# Designing a minibinder against a p-cresol methylhydroxylase subunit

A tryptophan, with its broad indole ring, is the most distinctive residue of our site, a patch of helices and loops on a putative p-cresol methylhydroxylase subunit from Thauera. Every structure and effect discussed here is computed from a model, and remains unverified by measurement.

Target: MMKKLLSVGTALMAALASGQIWAGGQTVVERGQAVFQEWCVSCHGIGPGHPGTQALDLRYQGALPGALEKRTDLTPEIVRAFVRNGISVMPFFRKVEISDAELDALGSYLSRSNPR

Starting minibinder, 91 residues: MKEIIEKLIEATKELEESNFKNFEEKKKEQKEILEKLKSAVKDEELYYGLDFIIKFLDNIEGNAKPSDKKKLRIYKEMLKRFLAILERREQ

The predicted pose of the binder on its target:
């Protein structure tokens, strides 16, 4: 008798917690991925046909992956520095192109797999 | 090659000022010029730099939307940065 009531109560509390997670909207990481897809992926995407990835593969010679999405050492600060300053042919991006909020999200996306 | 890149920069400023007038024709023309330059260079940095510029140009749809205008400015900046690389290499 009491065991059945406890089982029902436990299931209801789990369902409520799950509902709150699903109602939370887009995560900062998901927003960062969207920024990467709009501005970065044509040159920095995974696989062939991405000249940024190809150039970094040549530069690193296996020490680091050329694809930014596979890095585990990019910090939001490093990402911000490259996006705001550019390097070589890679342009700098103004706040009207990639806002500070979008850049924070991009940094979160590109650092998502970093060890703690 | 320097003078050709300077002409591409000027043509891009004209596209910005005309609000994308004849964009598809001008894009095709600029892309053809950049591809010819890419095929003629032996230096890997110059090759990948030109390929980077070409890939970004392909990403511009030319509908004169706010995003296309932002992308055209970025493309012009890539050309200017490539020109700076060429200028440094002359010394």
């Amino acid at each position: 008798m009491m065991k059945k009531l406890l089982s029902v109560g436990t299931a209801l509390m789990a369902a409520l917690a799950s509902g709150q997670i699903w109602a939370g909207g887009q995560t900062v990481v998901e927003r960062g991925q969207a920024v990467f897809q709009e501005w970065c992926v044509s040159c920095h995407g995974i696989g062939p046909g991405h000249p940024g990835t190809q150039a970094l593969d040549l530069r690193y010679q296996g020490a680091l992956p050329g694809a930014l999405e596979k890095r585990t050492d990019l910090t939001p600060e490093i990402v911000r520095a490259f996006v705001r300053n550019g390097i070589s042919v890679m342009p700098f991006f103004r706040k009207v192109e990639i806002s500070d909020a979008e850049l924070d999200a991009l940094g979160s996306y590109l650092s998502r797999s970093n060890p703690r | 090659m320097k003078e050709i890149i300077e002409k591409l920069i000027e043509a891009t400023k004209e596209l910005e000022e005309s609000n994308f007038k004849n964009f598809e024709e001008k894009k095709k023309e600029q892309k053809e010029i950049l591809e010819k330059l890419k095929s003629a260079v032996k230096d890997e940095e110059l090759y990948y730099g030109l390929d980077f510029i070409i890939k970004f140009l392909d990403n511009i749809e030319g509908n004169a939307k706010p995003s296309d205008k932002k992308k055209l400015r970025i493309y012009k900046e890539m050309l200017k940065r490539f020109l700076a690389i060429l200028e440094r290499r002359e010394q």

That tryptophan is the target's Trp39. The binder faces the site with helix 3 (interface positions 44 to 56) and helix 4 (positions 67 to 85). All mutations are in the binder, and each design is compared with the parent sequence, meaning the best one so far.

## p.Lys70Leu/p.Arg81Met

With p.Lys70Leu/p.Arg81Met, predicted affinity falls, and the model cannot place the binder reliably. In the parent, Lys70 hydrogen-bonds to the backbone of target Val96, and Arg81 to that of Ser88 and Met90. Neither replacement side chain can donate such bonds, a plausible cost that we cannot yet assign to either position.

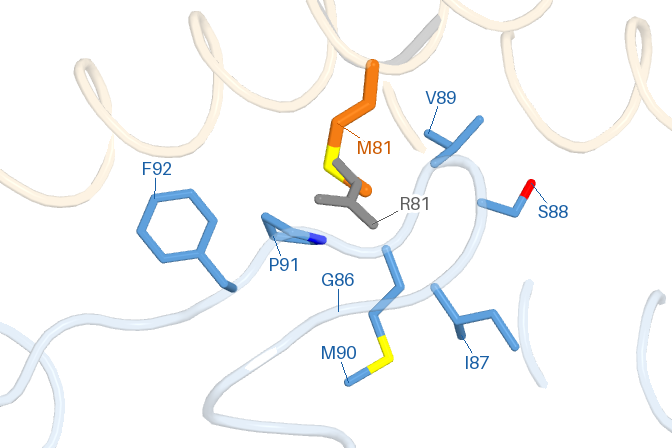
p.Arg81Met, overlaid on the parent's pose near target Ser88, Met90 and Pro91, with the old side chain gray, the new one orange and target residues blue. These views use one predicted model apiece and draw its polar contacts as dashes; the text follows the consensus of the predictions, so the two can differ.

## p.Glu45Asn

The p.Glu45Asn design scores level with the parent. Glu45 only grazes target Ser88, and the shorter, neutral asparagine makes no lasting contact, so there seems little to lose here.

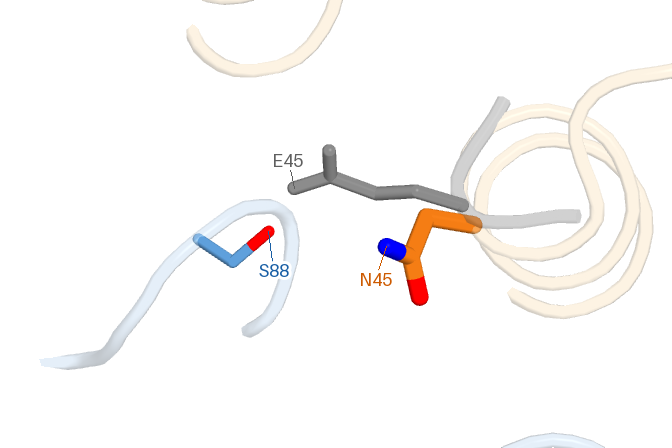
p.Glu45Asn beside target Ser88.

## p.Lys70Ser

p.Lys70Ser leaves predicted affinity about unchanged. Serine keeps the contact with target Glu97 but gives up Trp39, Val96 and the backbone hydrogen bond. Binder Phe56 also leaves Trp39, while Ile74 reaches it and Arg81 gains a bond to the target's Asn85 backbone. Lys70 appears dispensable, perhaps because other residues compensate. The parent is kept.

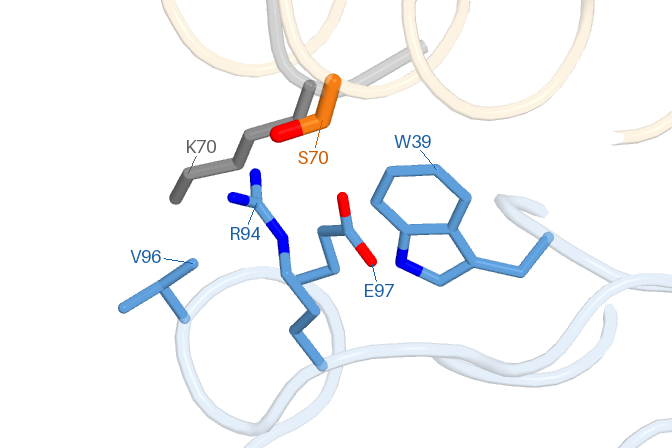
p.Lys70Ser with target Trp39, Val96 and Glu97.

## p.Ser67Ile/p.Lys71Asp

The pair p.Ser67Ile/p.Lys71Asp is computed to be unfavorable, with no dependable binding geometry. In the parent, Ser67 brushes target Glu38 and Lys71 lies against Trp39. Aspartate shortens that side chain and puts negative charge near Glu38, which may repel it, although the isoleucine could share the blame.

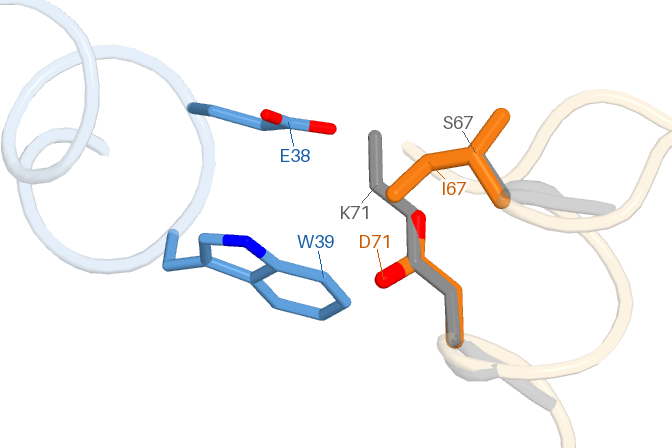
p.Ser67Ile/p.Lys71Asp, overlaid on the parent's pose near target Glu38 and Trp39.

## p.Glu45Gln

p.Glu45Gln is computed to be neutral. Glutamine skims target Ser88 just as glutamate does. Together with the asparagine result, this suggests that the charge at position 45 matters little.

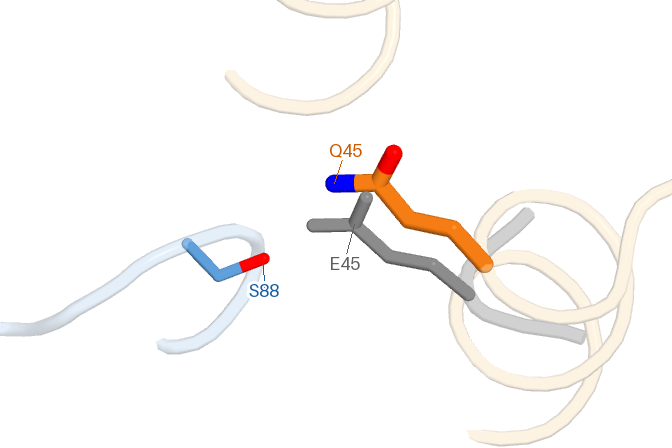
p.Glu45Gln beside target Ser88.

## p.Arg81Phe/p.Ile85Val

The design carrying p.Arg81Phe/p.Ile85Val is expected to be a weaker binder, and its placement is uncertain. Phenylalanine cannot reproduce arginine's hydrogen bonds to the target loop, and valine trims the side chain that rests on target Ser88. Suspicion again falls on losing Arg81, but again it is not changed alone.

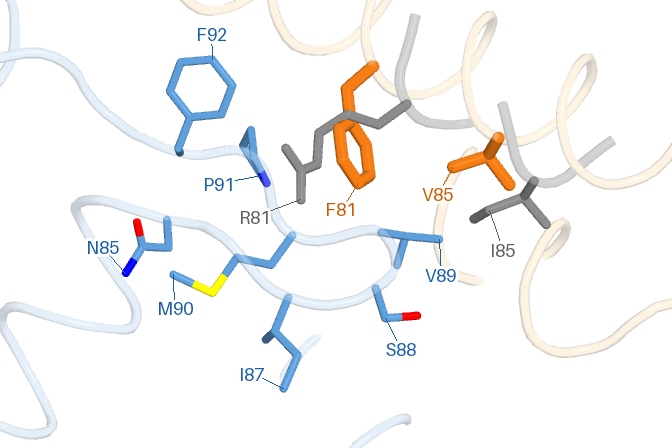
p.Arg81Phe/p.Ile85Val along the target loop around Ser88, Val89 and Met90.

## p.Glu77Gln

p.Glu77Gln is predicted to boost binding. Glutamate makes only glancing contact with target Pro91 and Phe92, whereas glutamine settles against both and hydrogen-bonds to the Phe92 backbone. An amide can donate a hydrogen bond and a carboxylate cannot, which probably explains the gain. Binder Glu45 also picks up a bond to target Ser88. This design becomes the parent sequence.

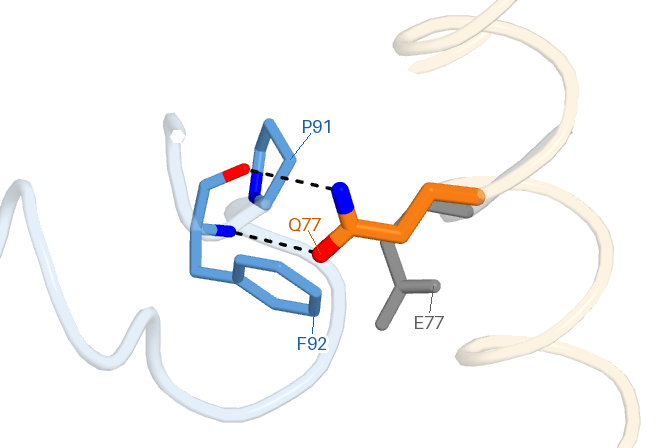
p.Glu77Gln with target Pro91 and Phe92.

## p.Phe52Lys/p.Phe82Lys

For p.Phe52Lys/p.Phe82Lys, predicted affinity falls sharply, and no trustworthy complex emerges. The parent's Phe52 sits among target Cys43, Pro51, Gly52 and Met90, while Phe82 touches Val89. Burying a charge against such nonpolar surfaces is generally costly, and either lysine could be responsible.

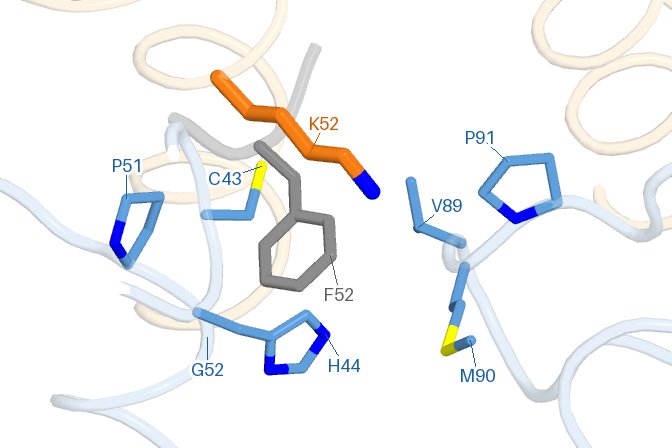
p.Phe52Lys, overlaid on the parent's pose among target Cys43, Pro51, Gly52 and Met90.

## p.Tyr48Ile

p.Tyr48Ile scores above the parent. Tyrosine contacts target Gln54 and Ala55, and isoleucine retains only Ala55. Elsewhere, binder Lys55 gains target Ser42 and Gly49, and Lys71 gains Glu38, while Glu45 loses its bond to Ser88 and Arg81 leaves Gly86. The local contacts do not explain the improvement, though a smaller side chain may let the helices seat better. Ile48 is carried forward.

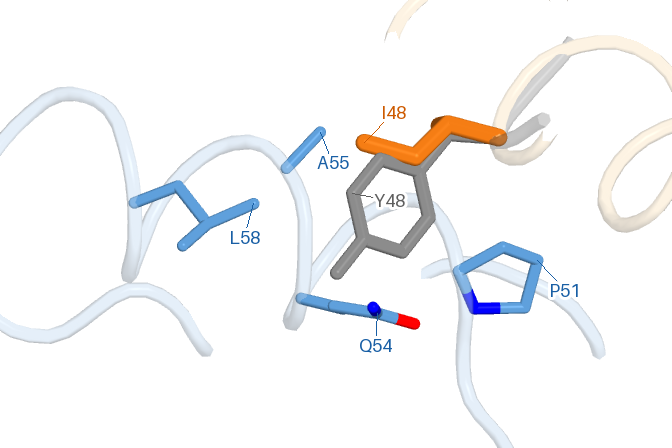
p.Tyr48Ile near target Gln54, Ala55 and Leu58.

## p.Phe52Val

p.Phe52Val is predicted to diminish binding greatly. Valine keeps target Pro51 and touches Val89, but no longer reaches Cys43, Gly52 or Met90. Binder Glu44 also loses target Leu58, and Lys55 loses Ser42 and Gly49. Being nonpolar is apparently not enough here: valine may be too small to support the surrounding contacts.

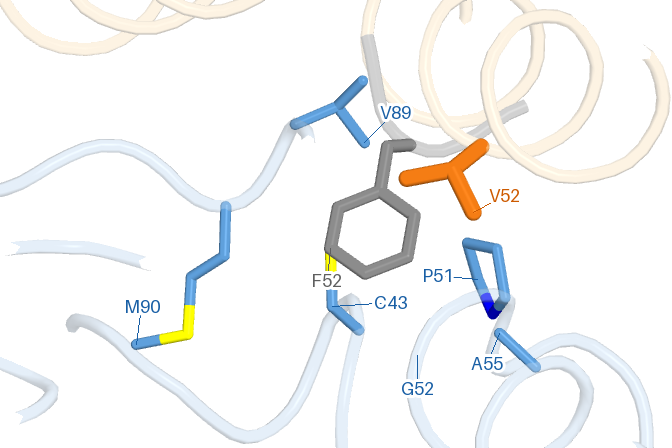
p.Phe52Val among target Cys43, Pro51, Gly52, Val89 and Met90.

## p.Lys55Met/p.Arg73Lys

Combining p.Lys55Met/p.Arg73Lys gives a design that scores far below the parent. Lys55 spans target Ser42, Gly49 and Pro51, but methionine holds only Pro51. Arg73 forms a salt bridge with target Glu97, despite the like charge of nearby Arg94, whereas Lys73 finds no stable partner. Both losses may count, and a regained bond from binder Glu45 to Ser88 does not offset them.

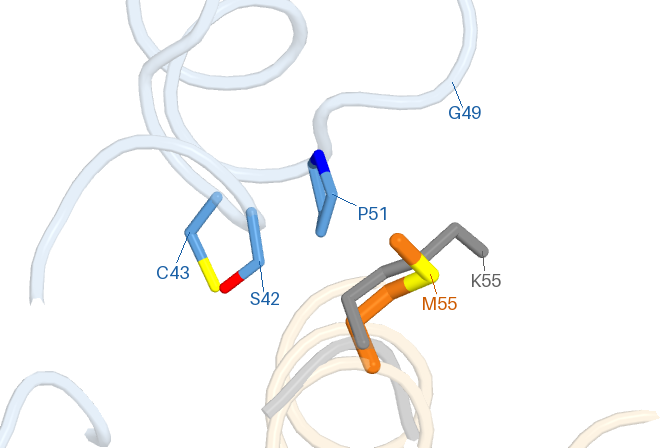
p.Lys55Met with target Ser42, Cys43, Gly49 and Pro51.

## p.Lys55Leu

p.Lys55Leu is expected to make a much weaker binder. Leucine keeps target Ser42 and Pro51 but misses Gly49. Although binder Arg81 regains Gly86, Phe56 loses Trp39, Lys71 loses Glu38, and Asn59 loses a hydrogen bond to the Glu38 backbone. This single mutation isolates position 55, and suggests that lysine's reach and charged tip help hold this side of the interface together.

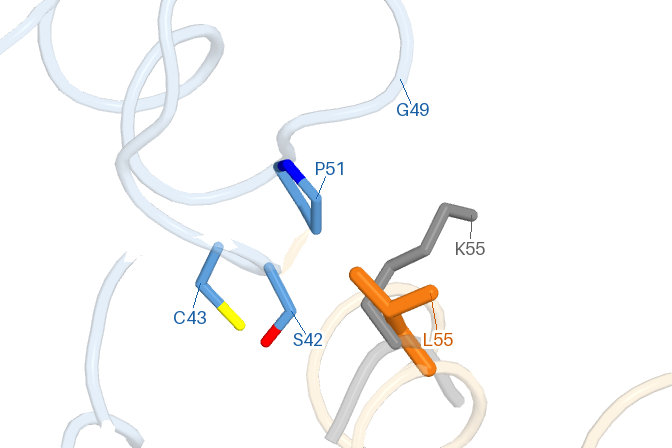
p.Lys55Leu with target Ser42, Gly49 and Pro51.

## p.Lys70Ile/p.Arg81Val

p.Lys70Ile/p.Arg81Val is computed to be strongly unfavorable. Ile70 keeps target Trp39 and Glu97 but loses Val96. Val81 hardly reaches Ser88 and Val89, and arginine's backbone bonds vanish. Binder Gln77 also loses its bond to Phe92, and Phe82 leaves Val89. Since position 70 tolerates serine, losing Arg81 is the likelier cause.

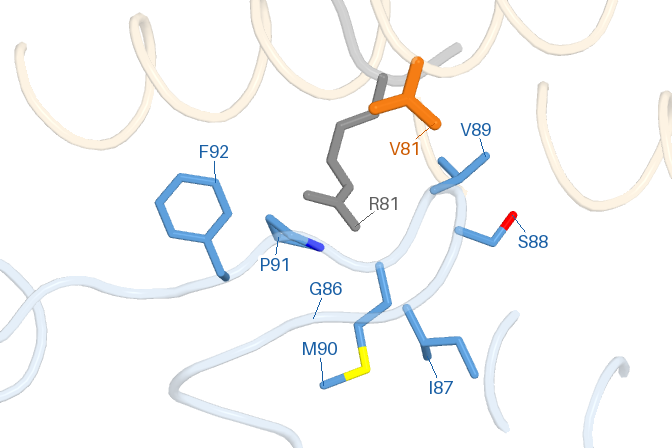
p.Arg81Val beside target Ser88, Val89 and Met90.

## p.Lys55Gln/p.Met78Leu

With p.Lys55Gln/p.Met78Leu, predicted affinity falls steeply, and the model settles on no reliable arrangement. Glutamine is polar but lacks the length and charge of the lysine that spans target Ser42, Gly49 and Pro51. Branched leucine may also fit Val89 and Pro91 less well than flexible methionine. The result agrees with a need for Lys55 without isolating it.

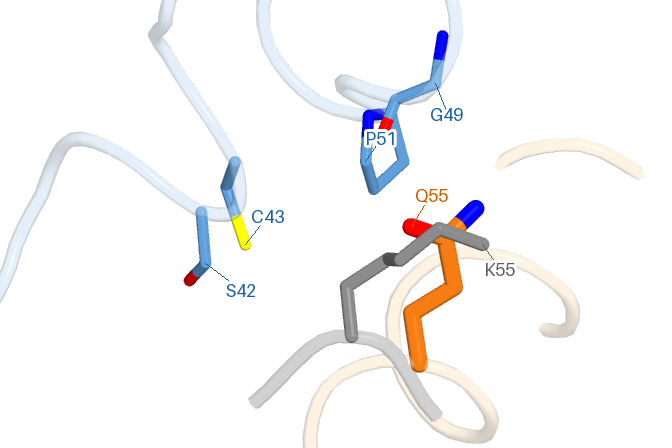
p.Lys55Gln near target Ser42, Gly49 and Pro51.

## p.Glu45Ser/p.Lys70Leu

For p.Glu45Ser/p.Lys70Leu, predicted affinity rises. Ser45 drops the faint contact with target Ser88. Leu70 gives up Trp39 and the backbone bond but stays against Val96 and Glu97, and binder Arg81 regains Gly86. Leucine may suit the nonpolar valine, though neither mutation is tested alone. Its acceptance here further implicates p.Arg81Met in the first design. Both mutations enter the parent sequence.

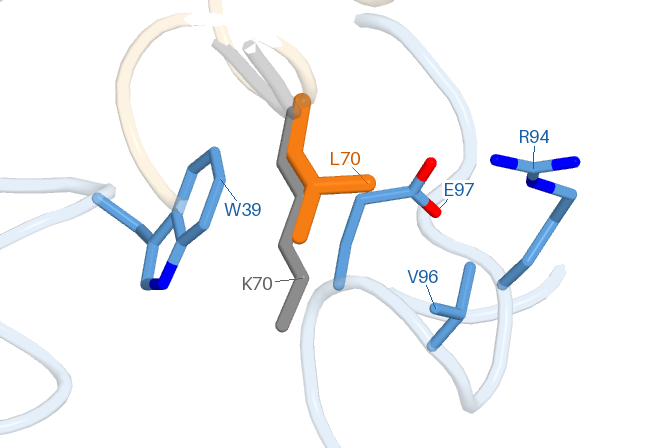
p.Lys70Leu with target Trp39, Val96 and Glu97.

## p.Phe52Ile/p.Ser67Lys

The p.Phe52Ile/p.Ser67Lys design is expected to be a stronger binder. Isoleucine keeps target Pro51 and Gly52 while releasing Cys43, Val89 and Met90. Binder Lys55 now reaches Cys43, and trades its packing against Gly49 for a hydrogen bond to that residue's backbone. Lys67 lies against target Glu38, which Ser67 only brushes, while Lys71 loses its packing there.

Isoleucine is slightly larger than valine and may fill enough space while leaving room for Lys55. Alternatively, positive charge near Glu38 may outweigh a cost at position 52. The two effects cannot be separated, and both mutations are kept.

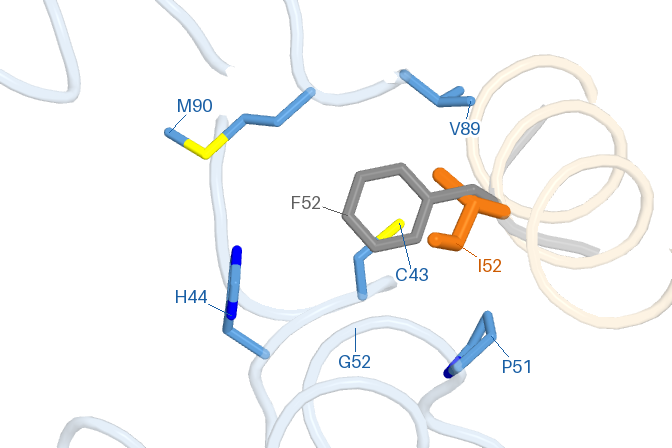
p.Phe52Ile among target Cys43, Pro51, Gly52 and Met90.

## The resulting design

The best design overall carries p.Glu45Ser/p.Tyr48Ile/p.Phe52Ile/p.Ser67Lys/p.Lys70Leu/p.Glu77Gln. It scores far above the starting sequence, and its interface is modelled with confidence.

Final sequence: MKEIIEKLIEATKELEESNFKNFEEKKKEQKEILEKLKSAVKDESLYIGLDIIIKFLDNIEGNAKPKDKLKLRIYKQMLKRFLAILERREQ

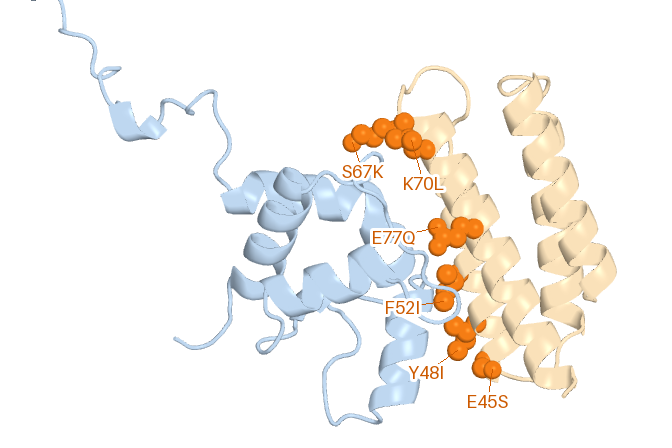
The whole final complex, with the target pale blue, the binder pale orange and side chains that differ from the start as orange spheres.

## What this target wants from a binder

The predictions favor long polar side chains that reach the backbone of the target's loops: Lys55 to Gly49, Gln77 to Phe92, and Arg81 to Ser88 and Met90. Every design replacing Lys55 or Arg81 scores lower, although Arg81 is only ever changed alongside another residue.

Around these bonds, the model favors nonpolar packing. Binder Ile48 and Ile52 cover the target surface from Pro51 to Ala55, and Leu70 meets Val96. Phe56 rests on Trp39, and Ile74 and Met78 on Pro91, though these three are not tested individually. Near target Glu38, positive charge appears welcome: in the final model Lys67 touches it and Lys71 forms a salt bridge with it. Position 45 accepts several polar residues.

The predictions argue against valine at 52 and leucine at 55 and, less directly, against lysines at 52 and 82, an acid at 71, and nonpolar replacements for Arg81.